Interviewer: A tyrosine sits on an exposed strand of our target, the anti-sigma K factor RskA C-terminal domain-containing protein from Paenibacillus sp. DMB5. We have a 90-residue minibinder to set against it.

The target sequence is: MLIYTSQLRQDIDQLQRQVAVSSGPLQGIKVNESVVLSPAEVESAVKGLATIIADNSGTHLVVQAEGLPELTGTEVYQVWLIKGDVPQNAGTFVSQGGNGALYYTFEPQEYDTVAITLEPDDGGEAPRGQIVLAAPIKRG

The starting binder is: SLTVRARAVRVGDLAFYLLEDDEGRPHAFALEGPFDDDDSEAEREARRRRLVEAARRVIPDADGYEATAMPMTDQDGNQYPFADFRRRRQ

Where does that tyrosine fit in?

Designer: It is the target's Tyr103. The binder's fourth strand runs alongside it, pairing backbone to backbone, while other binder strands cover the neighbouring sheet. All structures and outcomes here are computed, with no experimental confirmation. Each candidate changes the binder and is compared with the baseline, the best design so far.

Interviewer: What happens with tyrosine in place of Phe29 and leucine in place of both Asp74 and Phe82?

Designer: It is a far poorer predicted binder, with no reliable placement on the target. The phenylalanines had covered the target's Ile53, Val62, Gln64 and Ala101, and Asp74 had touched its Tyr103. Disturbing that largely nonpolar contact may be costly, but no single change can be blamed.

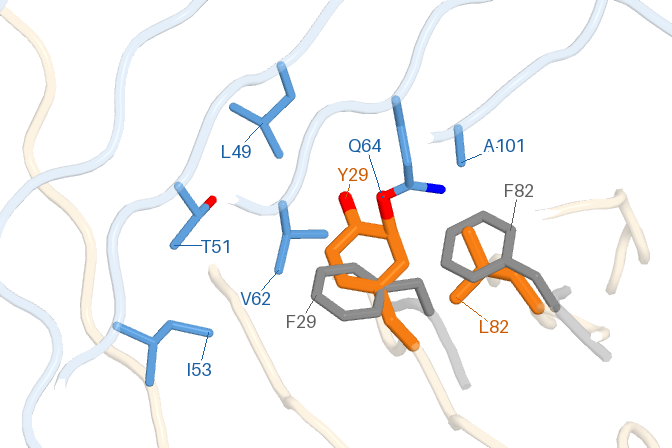
Tyrosine at 29 and leucine at 82 near the target's Ile53, Val62 and Gln64, with old side chains gray, new ones orange and target residues blue. Throughout, dashed lines are the polar contacts of just the one model drawn; the text follows the consensus of the predictions, so the two can differ.

Interviewer: And alanine in place of Val58?

Designer: Predicted binding is about the same, so the baseline stands. Neither side chain at this helix position makes lasting contact with the target, although the pose moves.

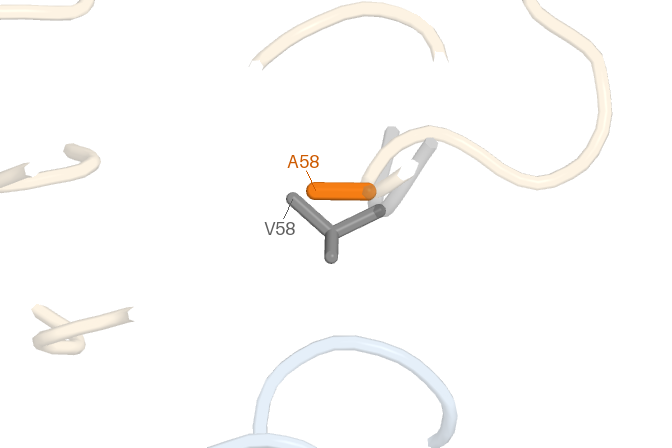
Alanine in place of Val58, with no target residue close enough to draw.

Interviewer: Histidine in place of Arg10?

Designer: That gives a poorer predicted binder. Neither residue on this first strand holds a steady contact with the target, so the contacts leave the loss unexplained.

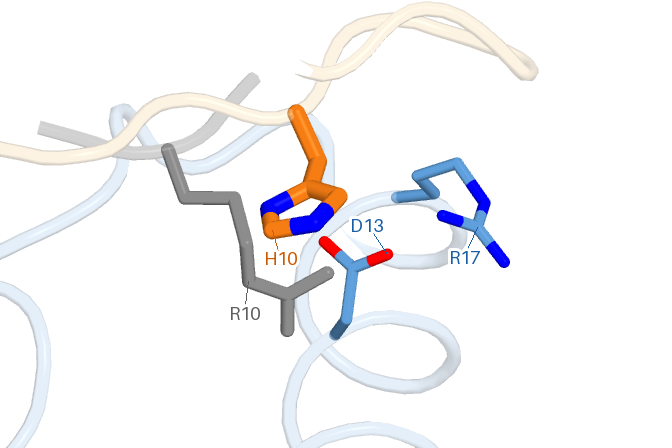
Histidine in place of Arg10, with the target's Asp13 and Arg17.

Interviewer: How about methionine in place of Gln75?

Designer: It is an equally good predicted binder, roughly, and is not kept. This loop residue still lies against the target's Tyr104 in a shifted pose, trading a hydrogen bond to the Thr105 backbone for contact with Ala90. The exchange may simply balance.

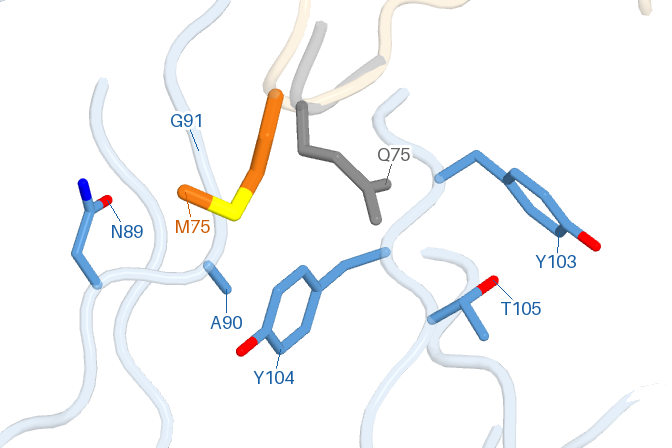
Methionine in place of Gln75, beside the target's Ala90, Tyr104 and Thr105.

Interviewer: Suppose we put serine in place of Ala8, phenylalanine in place of Pro71, leucine in place of Met72 and aspartate in place of Gln75.

Designer: The result is a much poorer predicted binder, whose position is uncertain. Ala8 had touched the target's Ile29, and the others had lined its Gln96 and the stretch from Ala101 to Thr105. The strand pairing may suffer from so much alteration around it.

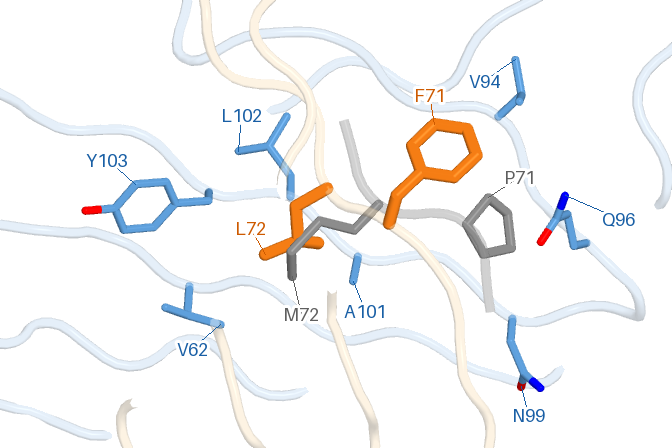
Phenylalanine at 71 and leucine at 72, near the target's Gln96, Ala101 and Tyr103.

Interviewer: Aspartate in place of Leu19?

Designer: A poorer predicted binder. On the second strand, leucine only grazes the target's Ser34, Leu49 and Thr51. Aspartate hydrogen-bonds to Ser34, and the shifted pose adds a salt bridge from binder Arg10 to target Asp55. Those gains probably do not repay moving a charge out of water and beside a partly nonpolar surface.

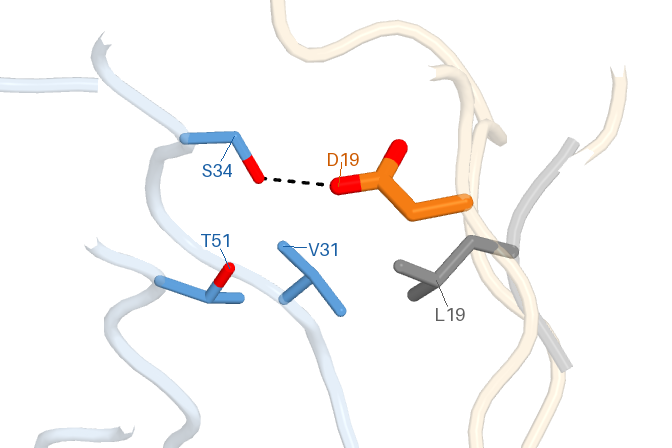
Aspartate in place of Leu19, near the target's Val31, Ser34 and Thr51.

Interviewer: What about isoleucine in place of Leu2, proline in place of Arg10, glycine in place of Pro71 and glutamate in place of Arg86?

Designer: This candidate is a far poorer predicted binder and finds no dependable pose. Leu2 had met the target's Val36, Pro71 its Gln96 and Ala101, and Arg86 its Glu66. Glutamate would turn that last attraction into repulsion, and proline and glycine can weaken strands, though these effects are not separated.

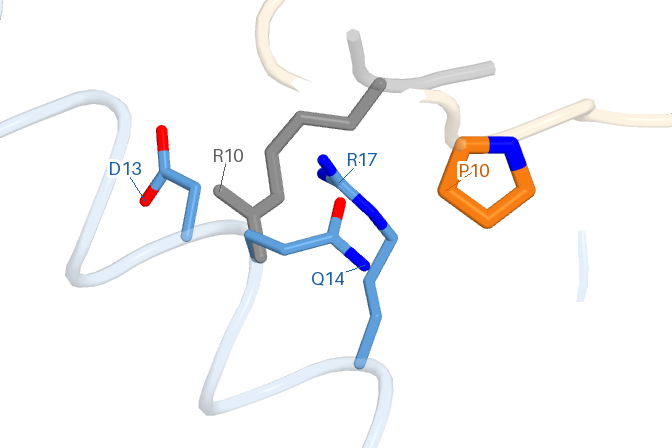
Proline in place of Arg10, with the target's Asp13, Gln14 and Arg17.

Interviewer: And methionine in place of Pro71, alone?

Designer: It comes out a poorer predicted binder. Proline rests against the target's Gln96 and makes a backbone hydrogen bond with Ala101. Methionine merely brushes Ala101 as the pose moves. A long, flexible side chain may seat this part of the strand less well.

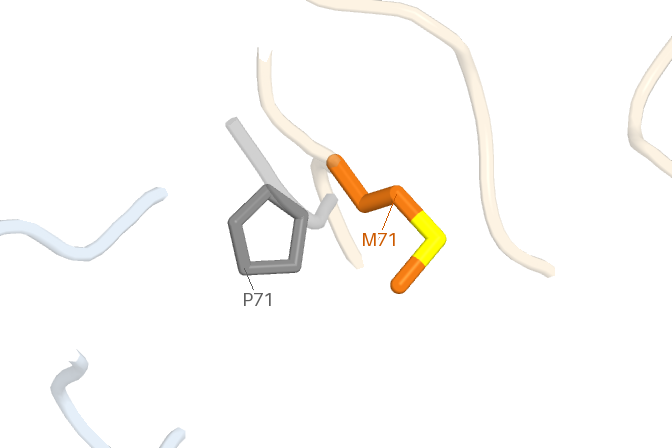
Methionine in place of Pro71, with no target residue close enough to draw.

Interviewer: Take proline in place of Ala8, leucine in place of Arg57, glutamate in place of Met70 and leucine in place of Met72.

Designer: That is a much poorer predicted binder, with no trustworthy arrangement. Arg57 had no steady target contact, but Ala8 had met the target's Ile29, and the methionines had covered Asn99 through Tyr103. A charge against that surface or a proline within the first strand could each do harm.

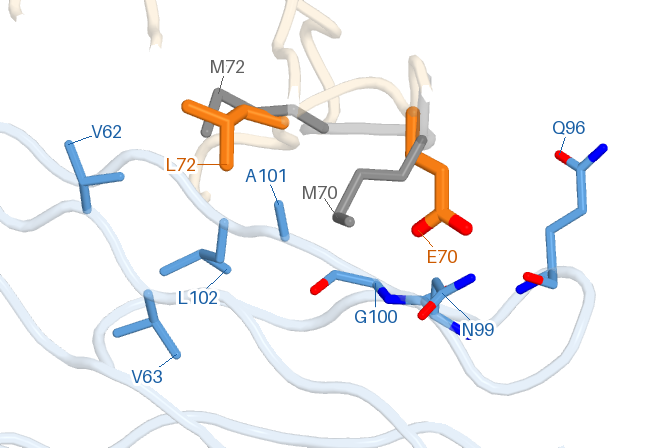
Glutamate at 70 and leucine at 72, laid onto the earlier pose near the target's Asn99 through Leu102.

Interviewer: Valine in place of Tyr17, phenylalanine in place of Met72 and proline in place of Gln75?

Designer: As a predicted binder it is about level, and the baseline stays. Valine gives up most of tyrosine's contact with the target's Ile29 and Ile53. Phenylalanine keeps methionine's partners and adds the target's Phe93, while proline reaches Asn89 through Gly91. The pose shifts and backbone bonds to Ala101 and Tyr103 go, so extra packing may offset lost pairing.

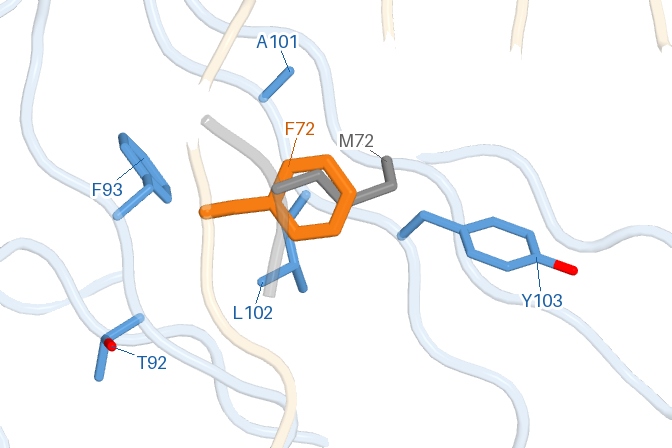
Phenylalanine in place of Met72, among the target's Phe93, Ala101, Leu102 and Tyr103.

Interviewer: Arginine in place of Val11?

Designer: Predicted binding hardly differs, and the change is dropped. The pose adjusts, but neither side chain engages the target consistently.

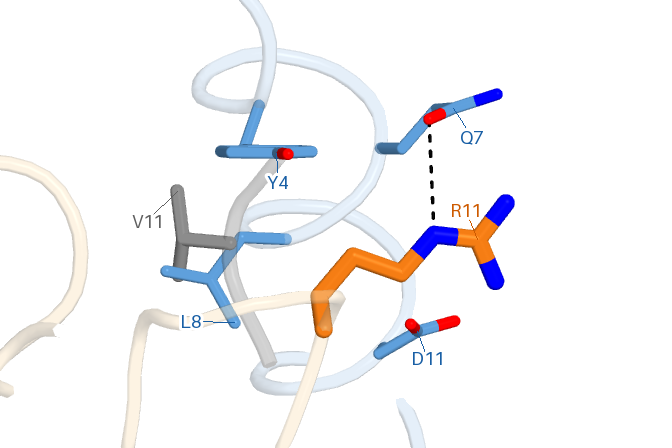
Arginine in place of Val11, with the target's Gln7, Leu8 and Asp11.

Interviewer: What about arginine in place of Tyr17, leucine in place of Phe29 and phenylalanine in place of Met70?

Designer: This is a far better predicted binder, and it becomes the baseline. Arg17 exchanges contact with the target's Ile29 and Ile53 for a salt bridge to Asp55 and a hydrogen bond to Tyr103. Leu29 meets Tyr103 where phenylalanine had met Ile53 and Val62. Phe70 covers the target's Asn99, Gly100 and Ala101 as methionine did, and a flat ring plausibly suits the backbone exposed at a glycine. In the new pose, binder Leu2 also pairs with the target's Ser34 backbone. The credit belongs to the changes as a group.

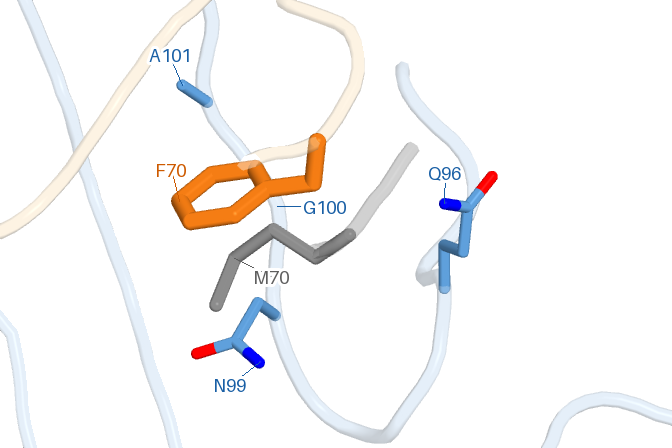
Phenylalanine in place of Met70, beside the target's Asn99, Gly100 and Ala101.

Interviewer: From there, glutamine in place of Met72?

Designer: It makes a far poorer predicted binder. Methionine lies across the target's Ala101, Leu102 and Tyr103. Glutamine instead touches Phe93 and hydrogen-bonds to the Tyr103 backbone, while the binder shifts and its Thr73 loses the pairing with Ala101. The lengths are similar, so this spot probably needs a nonpolar side chain.

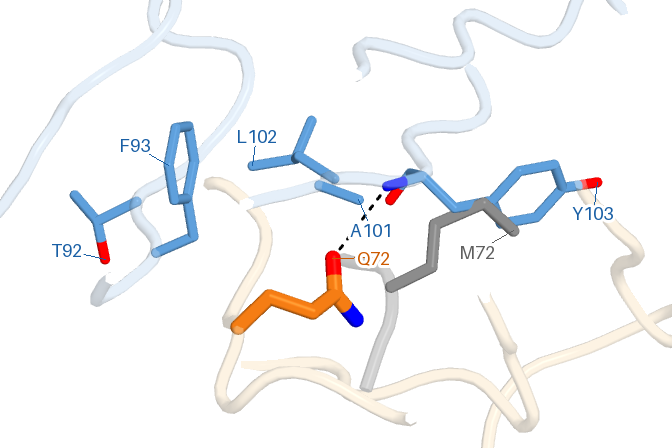
Glutamine in place of Met72, near the target's Phe93, Ala101 and Tyr103.

Interviewer: Consider isoleucine in place of Leu2, asparagine in place of Thr3, phenylalanine in place of His27 and methionine in place of Arg48.

Designer: Together they give a better predicted binder, which takes over as baseline. Ile2 keeps the backbone bond to the target's Ser34, Asn3 lightly touches Lys30, Asn32 and Glu33, and Met48 loses arginine's faint contact with Gln96. Phe27 swaps a hydrogen bond to the target's Gln64 for packing against Leu49. That nonpolar contact may help, though it is not isolated. Binder Asp84 and Arg86 lose their links to the target's Gln64 and Glu66.

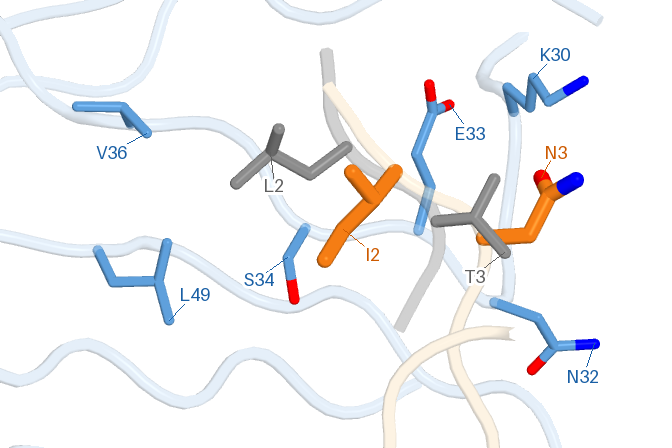
Isoleucine at 2 and asparagine at 3, near the target's Asn32, Glu33 and Ser34.

Interviewer: Valine in place of Ile2, arginine in place of Glu41, tyrosine in place of Phe70 and glutamine in place of Met72?

Designer: That one is a much poorer predicted binder. Val2 and Tyr70 retain their predecessors' contacts, and Arg41 gives up only a glancing touch on the target's Gln96. Gln72 loses the target's Ala101, and binder Thr73 again comes unpaired from it. Glutamine is the likeliest cause, given its effect alone.

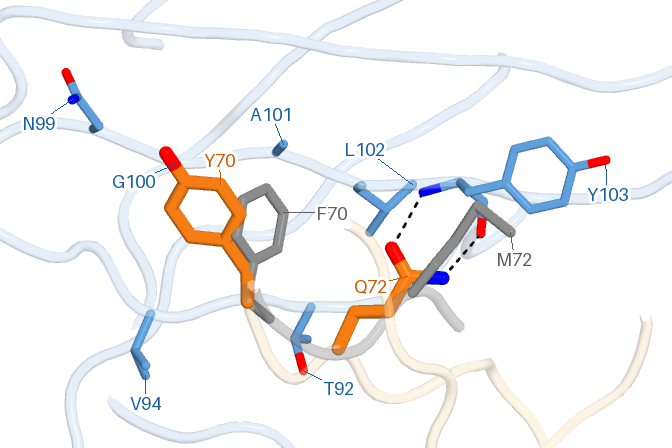
Tyrosine at 70 and glutamine at 72, near the target's Asn99 through Tyr103.

Interviewer: Tyrosine in place of Pro26?

Designer: A better predicted binder, and the new baseline. Neither residue has a steady target contact, but the binder's Val4 now reaches the target's Thr51, Leu19 its Ile53 and Phe27 its Gln64, while some other contacts fade. Removing proline may let the third strand settle better, which would be an indirect effect.

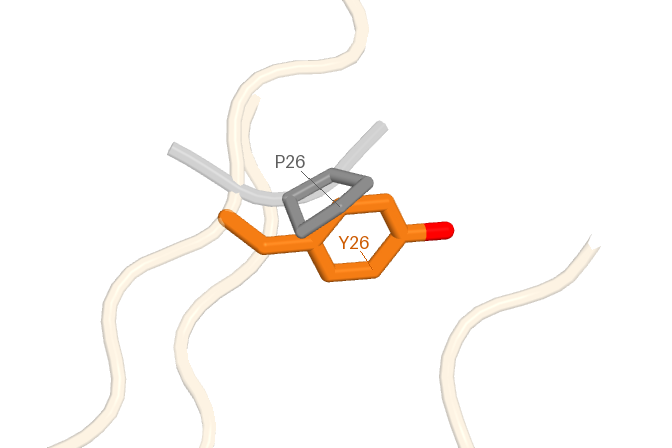
Tyrosine in place of Pro26, with no target residue close enough to draw.

Interviewer: Threonine in place of Ile2, aspartate in place of Val4 and tyrosine in place of Met72?

Designer: The candidate is a far poorer predicted binder. Thr2 loses the backbone bond to the target's Ser34. Asp4 loses valine's pairing with Asn32 and its contact with Glu33, Ser34 and Thr51, perhaps through repulsion from Glu33. Tyr72 keeps the target's Ala101 and Tyr103 but not Leu102. Both strands are disturbed as the pose moves, so the blame cannot be divided.

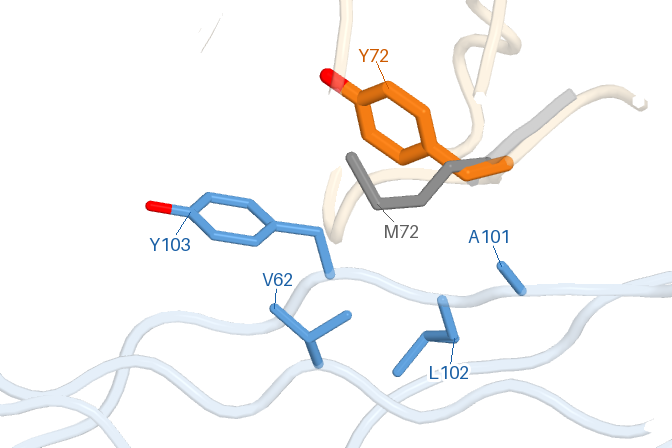
Tyrosine in place of Met72, near the target's Ala101, Leu102 and Tyr103.

Interviewer: Asparagine in place of Asp84?

Designer: It is a comparable predicted binder and is not adopted. Aspartate hydrogen-bonds to the target's Gln64 in this baseline, and asparagine does too, suggesting the charge is dispensable.

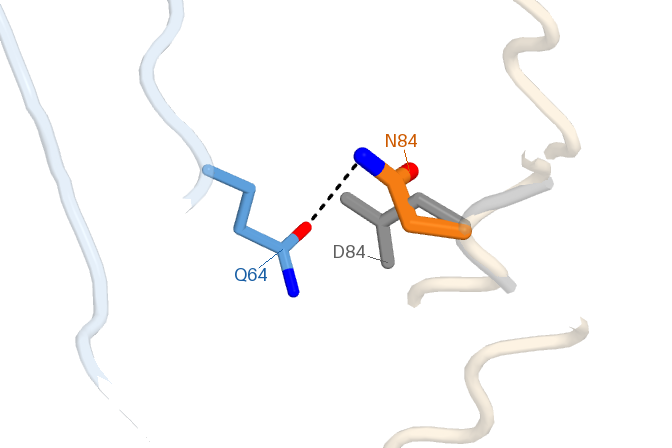
Asparagine in place of Asp84, beside the target's Gln64.

Interviewer: And valine in place of Phe27, tryptophan in place of Phe70 and valine in place of Pro71?

Designer: Neither a better nor a poorer predicted binder, so the baseline holds. Val27 loses the target's Leu49 and only skims Gln64. Trp70 leaves the target's Ala101 but spreads over Gln64, Ala65 and Glu66, and Val71 keeps proline's contact with Gln96. The larger ring may make up for the one removed.

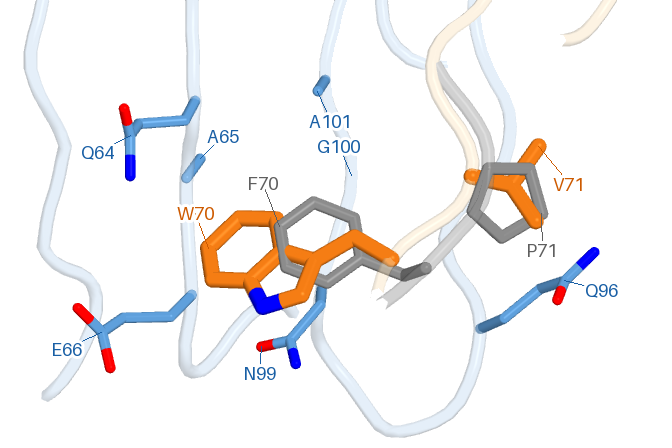
Tryptophan at 70 and valine at 71, near the target's Gln64, Glu66, Gln96 and Gly100.

Interviewer: Which design is best overall?

Designer: The one that adds Tyr26 to Ile2, Asn3, Arg17, Phe27, Leu29, Met48 and Phe70. It is a far better predicted binder than the start, with a confidently modelled interface.

Its sequence is: SINVRARAVRVGDLAFRLLEDDEGRYFALALEGPFDDDDSEAEREARMRRLVEAARRVIPDADGYEATAFPMTDQDGNQYPFADFRRRRQ

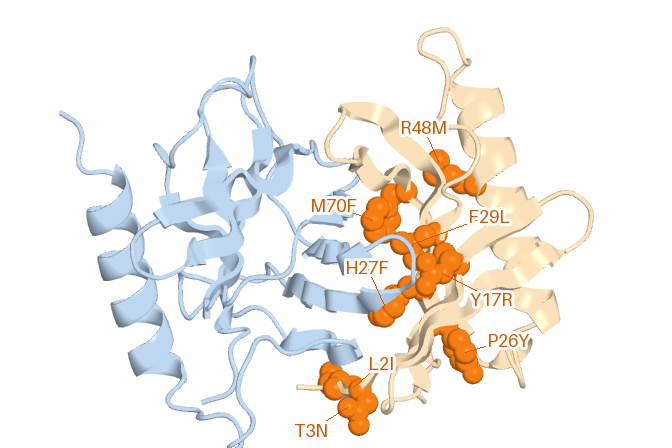
The final complex, with the target pale blue, the binder pale orange and side chains that differ from the start as orange spheres.

Interviewer: So what does this target want from a binder?

Designer: The predictions favor backbone pairing at both edges of the site. Binder positions 2 and 4, nonpolar in the best design, pair with the target's Ser34 and Asn32, while 73 and 75 pair with its Ala101 and Tyr103. The clearest side-chain need is a nonpolar residue such as methionine at 72.

They also favor a combination of arginine at 17 for the target's Asp55, leucine at 29 against Tyr103 and an aromatic ring at 70 over Gly100. Nonpolar residues at 19, 27 and 82 cover the sheet between the edges, and tyrosine does better than proline at 26. At the rim, binder position 84 can be aspartate or asparagine for the target's Gln64, and Arg86 complements its Glu66.

Avoid glutamine at 72, aspartate at 19, methionine at 71 and histidine at 10. Acids at 4, 70 or 86 and new prolines in the first strand are suspect, though seen only alongside other changes. In these predictions, a new hydrogen bond does not make up for a polar group placed against a nonpolar patch.